# Mutating a nanobody against a Cytophagaceae molybdopterin-dependent oxidoreductase

The surface this nanobody covered was mostly loops, with a little strand between them. It offered several lysines and arginines alongside an aspartate and some aromatic side chains. It belonged to a molybdopterin-dependent oxidoreductase from Cytophagaceae, of which the sequence here may be a single domain.

Target sequence: MHLYKQTKWLLLIFACSLIASNALSQSVSEKQGISVSGEVTKAISLKAADISTLKHIHVKAKDKDGAIHTYSGVPLITILEQAGVSLGSQLKGDNLSNFILINAADGYEVLFSLAEVDPEFTDRTILLADKQDGKPLPTGIGPYRIVIPAEKKHARWIRRVVSIQVLSAKQ

Starting nanobody (VHH): EVKLVESGGGLVQPGGSLRLSCAASGSVFNLRAIGWYRQTPGKQRDLVADIARNGGTYYGDSVKGRFTISRDNTKNTVYLQMNSLKPEDTAVYYCYGRIDDDDDYWGQGTQVTVSS

Computed backbone of the complex, before any changes:
């Protein structure tokens, strides 16, 4: 009953996947961007040109190599505001159980509560960095990396960011 | 606690082919990505290709269409098939593995030389 419908659905997906896979593979390799989706007013897809027009700040932070670098990028809150995420005075009540899941091109994922990125809750900066010491991020690190100057471990400095999902721990 | 061992480097003529292997051992179930960087003297290591646990692959622009990364999970081994090799591909190739952005693992490197 449920299984045989899944088998037919899988065969259709396989055929569509073959056709779509060729087209998607070409499209993805040419136009990498950052998507923001989930519990947002407006799902968005930010290409490199879109991100470059947002206000950049500079922060100094020590990488795991022990060296202090100057990173340039967009505060993560600014990215979320583009999608109309409930922040600031709207981050209250049930919205406090919302979080973001950041995904990398290689499938790595890290999360932050919305309160962690909101300047009404914290002085910490979480930066979507696109430059290190005045140069684009190295291949394998960039084009976008999360940089968190106040965080002692680098496990949440996720590299090769491709998407941000806003999710709720409720329900 | 992950060990990476490369093999398959060597000298090859322009237009030739070479296949690199990277055998992973230890706590390999935690690897989220495994692949290769390369380094020429005086330059930073560049990502050549990697393959993620979810099967996703990445290729540097200079190797797209010529190099293919693949994985044999039964042997915990990743392969880099390098076709149509050019003198510019001459470098030390390092196997690289990542659990998270604090824990990177590197092999010892294998020399690839493309020369007449």
């Amino acid at each position: 009953m449920h299984l045989y419908k899944q088998t037919k659905w899988l065969l259709l997906i396989f055929a569509c996947s073959l056709i779509a896979s060729n087209a998607l593979s070409q499209s993805v390799s040419e136009k990498q961007g950052i998507s923001v989706s989930g519990e947002v007013t407006k799902a968005i897809s930010l290409k490199a040109a879109d991100i470059s027009t947002l206000k950049h700040i500079h922060v100094k932070a020590k990488d795991k190599d022990g060296a202090i670098h100057t990173y340039s990028g967009v505060p993560l809150i600014t990215i979320l505001e583009q999608a109309g995420v409930s922040l600031g005075s709207q981050l209250k009540g049930d919205n406090l159980s919302n979080f973001i899941l950041i995904n990398a091109a290689d499938g790595y994922e890290v999360l932050f509560s919305l309160a962690e990125v909101d300047p009404e809750f914290t002085d910490r900066t979480i930066l979507l960095a696109d430059k290190q010491d005045g140069k684009p991020l190295p291949t394998g690190i960039g084009p976008y990396r999360i940089v968190i100057p106040a965080e002692k471990k680098h496990a949440r400095w996720i590299r090769r960011v491709v998407s941000i999902q806003v999710l709720s721990a409720k329900q | 606690e992950v060990k990476l061992v490369e093999s398959g480097g060597g000298l090859v003529q322009p237009g030739g082919s070479l296949r690199l292997s990277c055998a992973a051992s230890g706590s390999v179930f935690n690897l989220r990505a495994i692949g290769w960087y390369r380094q020429t003297p005086g330059k930073q290591r560049d990502l050549v290709a990697d393959i993620a646990r979810n099967g996703g692959t990445y290729y540097g622009d200079s190797v797209k269409g010529r190099f293919t990364i693949s994985r044999d999970n039964t042997k915990n081994t990743v392969y880099l098939q390098m076709n149509s090799l050019k003198p510019e591909d001459t470098a030390v190739y390092y196997c690289y593995g990542r659990i998270d952005d604090d824990d990177d693992y590197w092999g010892q490197g294998t020399q690839v030389t493309v020369s007449s």

Every structure, and every verdict on whether binding rose, fell or stayed level, was computed rather than measured. Residues are numbered sequentially along each chain, not by an antibody scheme. Each round was built on, and compared with, the parent sequence, meaning the best design up to that point.

## Round 1: p.Asp50Ser

Under p.Asp50Ser, predicted affinity for the target went down sharply. In the parent sequence, Asp50 in CDR2 formed a salt bridge with the target's Arg160. Serine is shorter and uncharged, so it cannot replace that pairing, and the mutant could not be placed reliably on the target. The lost bridge was the likely cause, and Asp50 stayed.

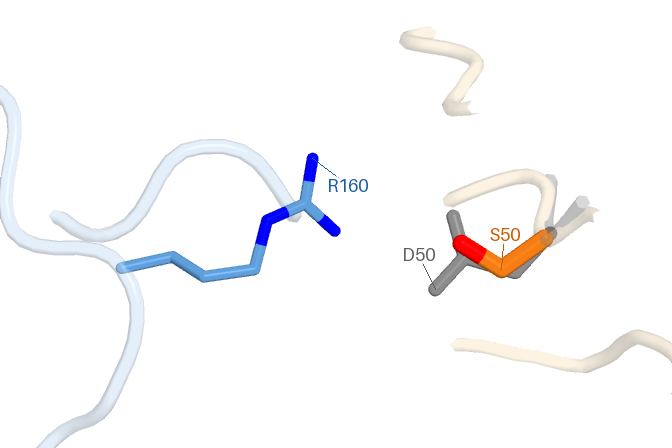
The p.Asp50Ser site with the target's Arg160, showing the old side chain in gray, the new one in orange and target residues in blue. In every panel, a dashed line is a polar contact in that particular model; the description keeps to bonds found in a majority of the models.

## Round 2: p.Tyr96His

With p.Tyr96His installed, the nanobody was predicted to be an equivalent binder. Tyr96 in CDR3 only grazed the target's Arg159, and histidine made no consistent contact at all. Elsewhere, the binder's Leu47 lost touch with the target's Gly140, and the binder's Asp104 lost its salt bridge to Arg159. Apparently none of these contributed much. The parent sequence was kept.

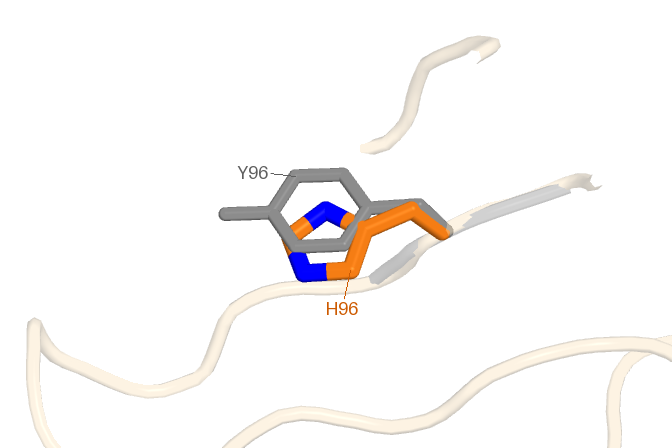
The p.Tyr96His site, with the old binder laid onto the new pose and no target residue near enough to draw.

## Round 3: p.Asp104Glu

Introducing p.Asp104Glu gave no real shift in predicted binding. Asp104 in CDR3 formed salt bridges with the target's Lys64 and Arg159, and glutamate kept both. Those long, flexible partners could presumably accommodate a carboxylate set one methylene farther out. With nothing gained, the mutation was not carried forward.

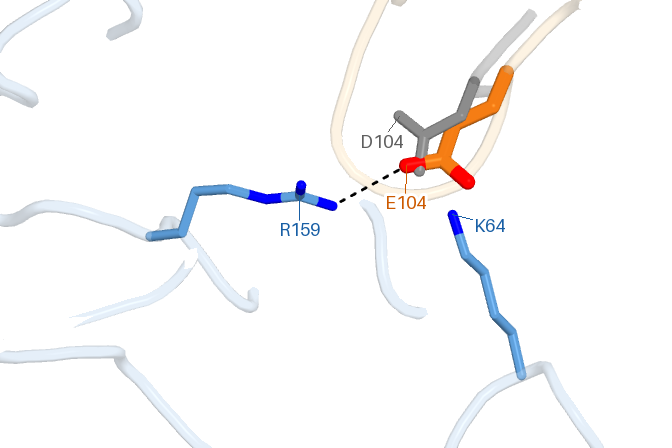
The p.Asp104Glu site with the target's Lys64 and Arg159.

## Round 4: p.Asp104Asn

The p.Asp104Asn mutation was worth a look, because it impaired predicted binding. Asparagine is about the size of aspartate but has no charge to offer the target's Lys64 and Arg159, and no dependable binding mode emerged. Read together with round 3, this suggested that charge mattered more than length at position 104. The aspartate stayed.

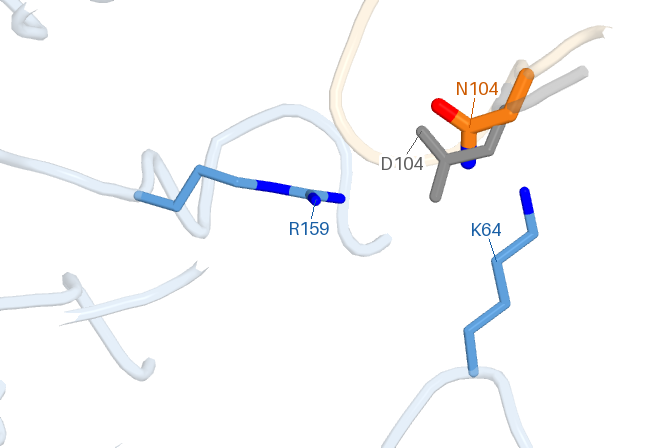
The p.Asp104Asn site with the target's Lys64 and Arg159.

## Round 5: p.Arg98Tyr

Against the target, p.Arg98Tyr made for a better predicted binder. Arg98 in CDR3 had a salt bridge to the target's Asp106, but it also put a positive charge close to the target's Arg159 and Arg160. Tyrosine still engaged Asp106, now through a hydrogen bond, and probably helped by removing the repulsion.

The binder's Asp101 gained a salt bridge to the target's Arg145 and a contact with His154, while it stopped resting against Arg159. The binder's Asp104 also lost its bridge to Arg159. This mutant became the parent sequence.

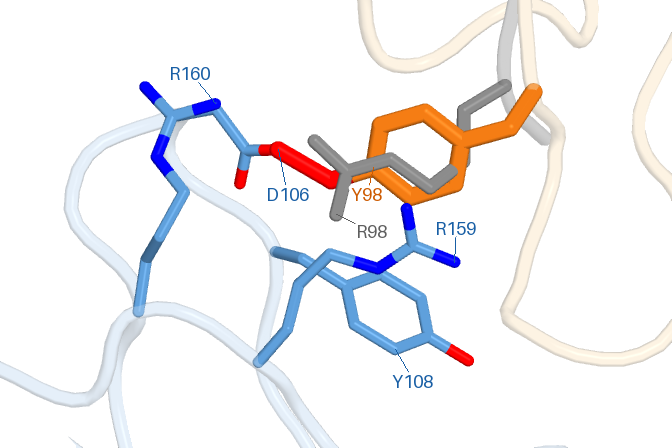
The p.Arg98Tyr site with the target's Asp106, Tyr108, Arg159 and Arg160.

## Round 6: p.Tyr96Arg

Honestly, the p.Tyr96Arg mutant looked like a big step backward in predicted binding. In the new parent sequence, Tyr96 hydrogen-bonded to the target's Arg159, whereas the arginine version had no credible position on the target. Since histidine had been tolerated here earlier, losing tyrosine was probably not the whole story. More likely, a bulky positive side chain was unwelcome beside Arg159. Tyr96 was retained.

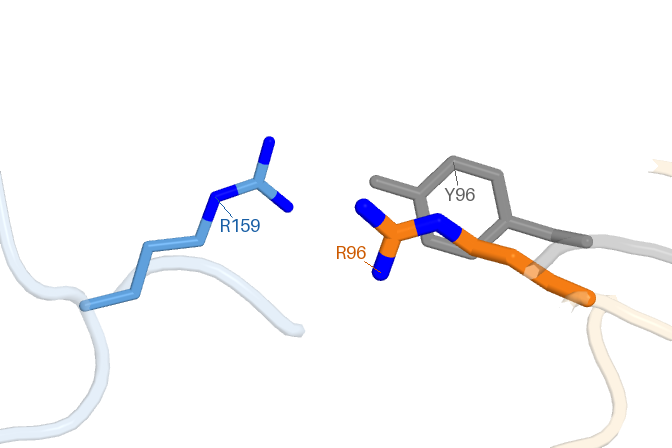
The p.Tyr96Arg site with the target's Arg159.

## Round 7: p.Ala52Phe

Under p.Ala52Phe, computed affinity went up by a wide margin. Ala52 in CDR2 had touched only the target's Asp106, while the phenylalanine ring lay against Ala105, Asp106 and Arg160. The ring plausibly filled space that a methyl group left empty, and aromatic faces generally sit well against arginine.

The binder's Tyr98 also gained a hydrogen bond to Arg160, although its Tyr58 lost contact with that residue. Phe52 joined Tyr98 in the parent sequence.

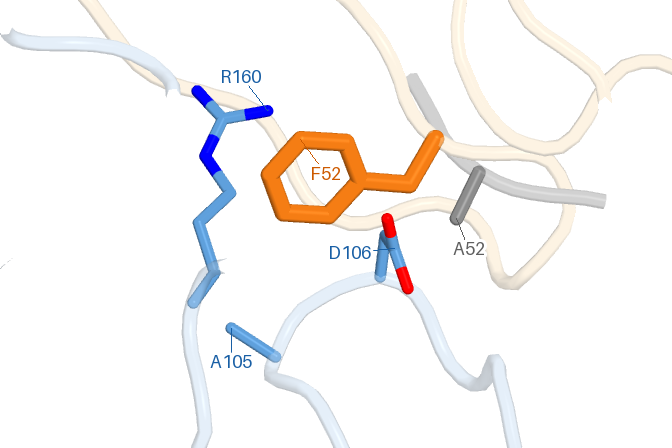
The p.Ala52Phe site with the target's Ala105, Asp106 and Arg160.

## Round 8: p.Ile99Phe

With p.Ile99Phe installed, the nanobody came out as an inferior binder in the prediction. Ile99 in CDR3 merely brushed the target's Tyr108, and the larger ring did no more. The binder's Asp102 lost a hydrogen bond to the target's His154 but gained contact with Ala155, and the binder's Asp104 recovered its bridge to Arg159. These mixed changes did not clearly explain the decline. Ile99 stayed.

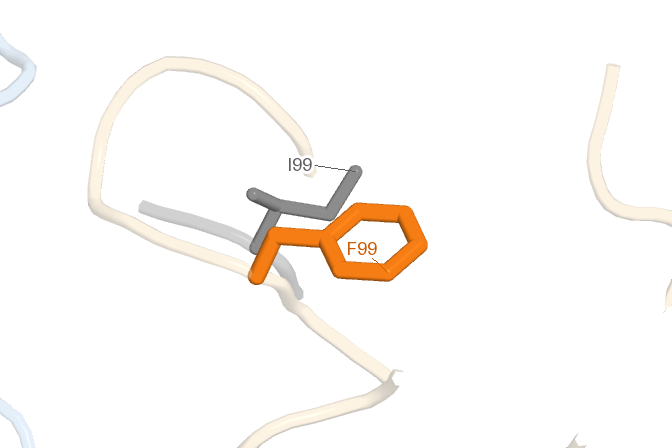
The p.Ile99Phe site, with no target residue close enough to be drawn.

## Round 9: p.Asp50Tyr

Introducing p.Asp50Tyr brought a steep decline in predicted binding. The mutation removed the carboxylate that paired with the target's Arg160, and the modelled complex became too uncertain to interpret. Crowding may have contributed, but small serine had also fared badly, so the missing charge was the simpler explanation. The mutation was dropped.

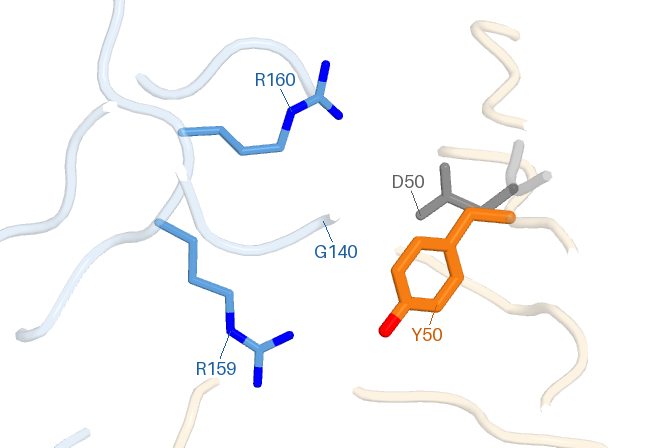
The p.Asp50Tyr site with the target's Gly140, Arg159 and Arg160.

## Round 10: p.Arg32Gly + p.Phe52Leu + p.Ile99Phe

The combination p.Arg32Gly + p.Phe52Leu + p.Ile99Phe deserved a look, as it severely impaired predicted binding. In the parent sequence, Arg32 in CDR1 leaned on the target's Tyr108, Phe52 covered the target's Ala105, Asp106 and Arg160, and Ile99 skimmed Tyr108. The triple mutant could not be positioned with any certainty.

Glycine removed a whole side chain and leucine gave up a flat aromatic face, so either could have cost contact area. Phe99 had already been unfavorable alone, but the larger drop could not be assigned to any one mutation. None was kept.

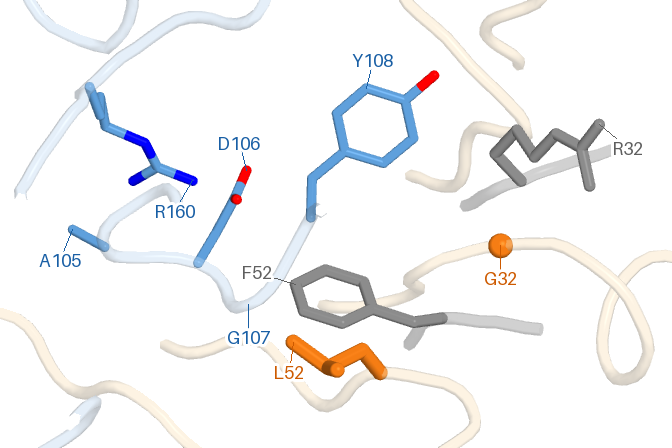
The p.Arg32Gly and p.Phe52Leu sites with the target's Ala105, Asp106, Gly107, Tyr108 and Arg160.

## Round 11: p.Phe29Ser + p.Arg32His + p.Asp100Asn

Against the target, p.Phe29Ser + p.Arg32His + p.Asp100Asn made for a better binder by computation. The binder's position 29, in CDR1, had no lasting contact before or after. Where Arg32 had met only the target's Tyr108, His32 lay along Asp106, Gly107 and Tyr108. Asn100 in CDR3 rested on the target's Tyr108 and Ala155 just as aspartate had, and the binder's Asp101 lost contact with the target's Trp157.

The compact histidine ring may have fitted that stretch more closely, but no mutation was tested alone, so the credit belonged to the set. All three entered the parent sequence.

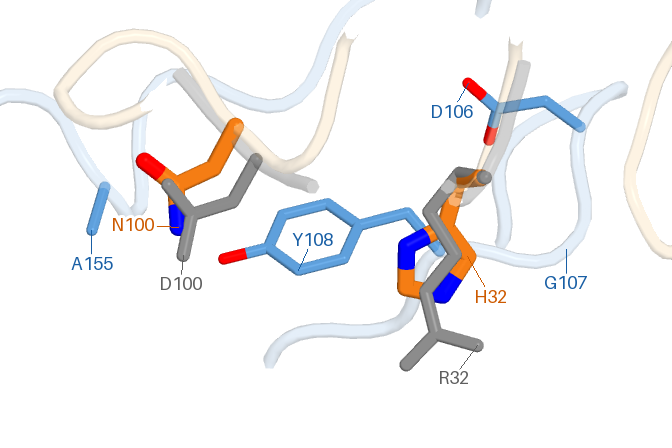
The p.Arg32His and p.Asp100Asn sites with the target's Asp106, Gly107, Tyr108 and Ala155, the old binder laid onto the new pose.

## Round 12: p.Asp104Glu

Honestly, the p.Asp104Glu mutant looked like a wash in the prediction. In this parent sequence, Asp104 bridged only to the target's Lys64. Glutamate reached Arg159 as well, and the binder's Asp101 gained a salt bridge to Lys64. More ion pairs need not help, perhaps because pairing exposed charges costs hydration and side-chain freedom. Asp104 remained.

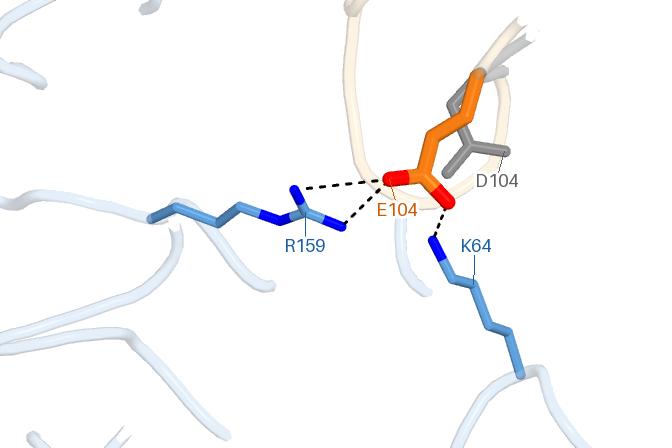
The p.Asp104Glu site with the target's Lys64 and Arg159.

## Round 13: p.Asp50Tyr

Under p.Asp50Tyr, expected affinity fell a long way. As in round 9, tyrosine replaced the acidic partner of the target's Arg160, and no trustworthy complex resulted. The mutations adopted since then had apparently not made that salt bridge dispensable, so the parent sequence stood.

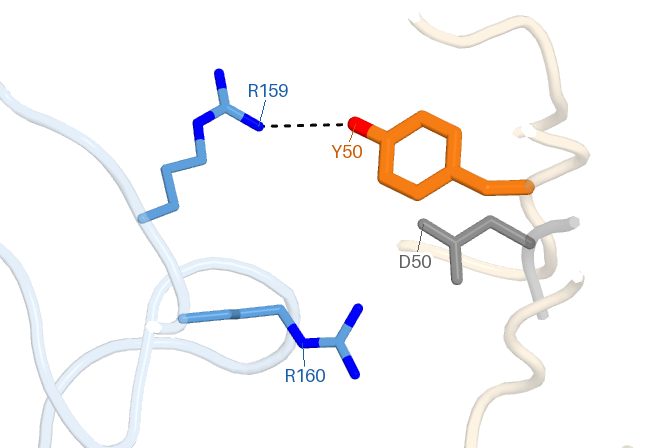
The p.Asp50Tyr site with the target's Arg159 and Arg160.

## Round 14: p.Gly56Asp

With p.Gly56Asp installed, the nanobody was predicted to be a superior binder. Gly56 in CDR2 had no regular partner, whereas Asp56 sat against the target's Val28, and the binder shifted its position. Its Thr57 formed a backbone-to-backbone hydrogen bond with Val28, and its His32 gained hydrogen bonds to the backbone of the target's Asp106 and Tyr108. The binder's Asn54 lost one to the backbone of the target's Ala105.

Valine offers aspartate no charge to pair with, so the benefit probably came from the rearrangement and its backbone contacts. Replacing a flexible glycine may also have steadied the loop. This became the parent sequence.

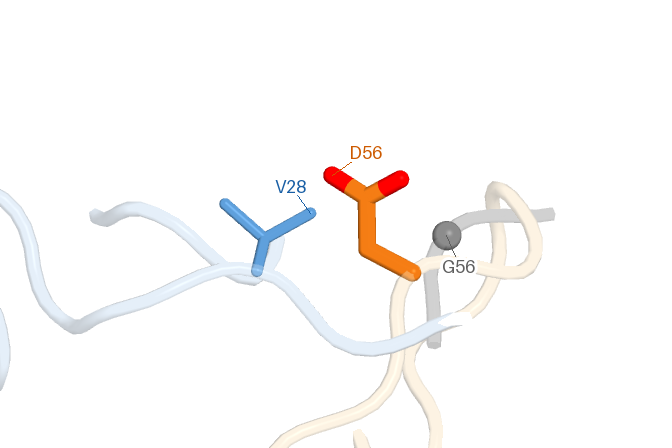
The p.Gly56Asp site with the target's Val28.

## Round 15: p.Asp50Asn

Introducing p.Asp50Asn produced a large decline in modelled binding. Asparagine keeps nearly the shape of aspartate and can still hydrogen-bond, but it cannot form the salt bridge to the target's Arg160. No convincing bound arrangement was found. Of the substitutions at position 50, this one pointed most directly to a need for negative charge, and Asp50 was kept.

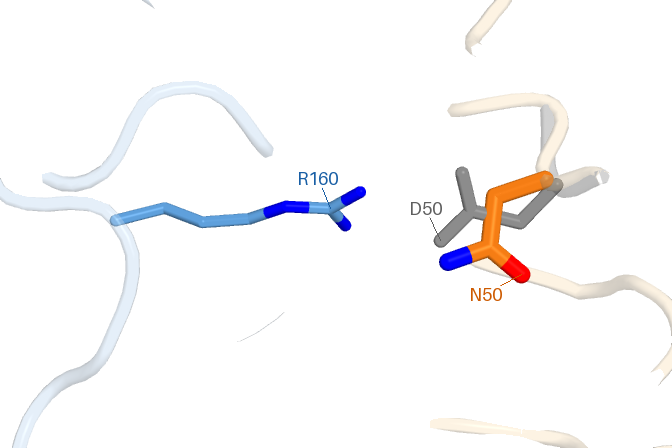
The p.Asp50Asn site with the target's Arg160, the variant laid onto the earlier design's pose.

## The best design

The best design came from round 14 and carried p.Phe29Ser + p.Arg32His + p.Ala52Phe + p.Gly56Asp + p.Arg98Tyr + p.Asp100Asn. It was predicted to bind far better than the starting nanobody, with a confidently modelled interface.

Final sequence: EVKLVESGGGLVQPGGSLRLSCAASGSVSNLHAIGWYRQTPGKQRDLVADIFRNGDTYYGDSVKGRFTISRDNTKNTVYLQMNSLKPEDTAVYYCYGYINDDDDYWGQGTQVTVSS

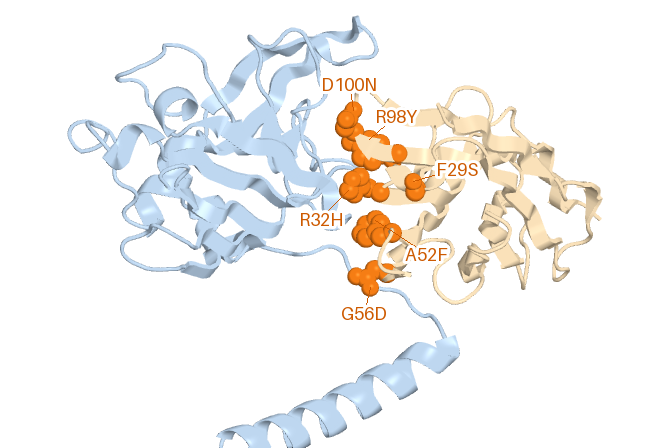
The whole final complex, with the target in pale blue, the binder in pale orange and side chains that differ from the start as orange spheres.

## What this target wanted from a binder

The predictions favored acidic residues facing the target's basic ones. Above all, that meant the binder's Asp50 opposite Arg160, and either aspartate or glutamate at 104 opposite Lys64. In the final model, the binder's Asp101 also bridged to the target's Arg145 and Arg159, despite lying near the target's Asp63, and the binder's Asp102 hydrogen-bonded to the backbone of the target's His154 and Ala155. Neither binder aspartate was mutated, so their importance went untested.

Uncharged rings were favored beside those pairs. The binder's Phe52 covered the target's Ala105, Asp106 and Arg160, and its Tyr98 ended up hydrogen-bonded to Arg159. The binder's His32 and Asn100, favored only as a set with Ser29, both hydrogen-bonded to the target's Tyr108. With Asp56 in place, binder residues 56 to 59 ran along the target's loop from Gln26 to Glu30.

The predictions argued against removing the negative charge at binder positions 50 or 104, placing arginine at 96 or 98 near the target's own arginines, and putting phenylalanine at 99.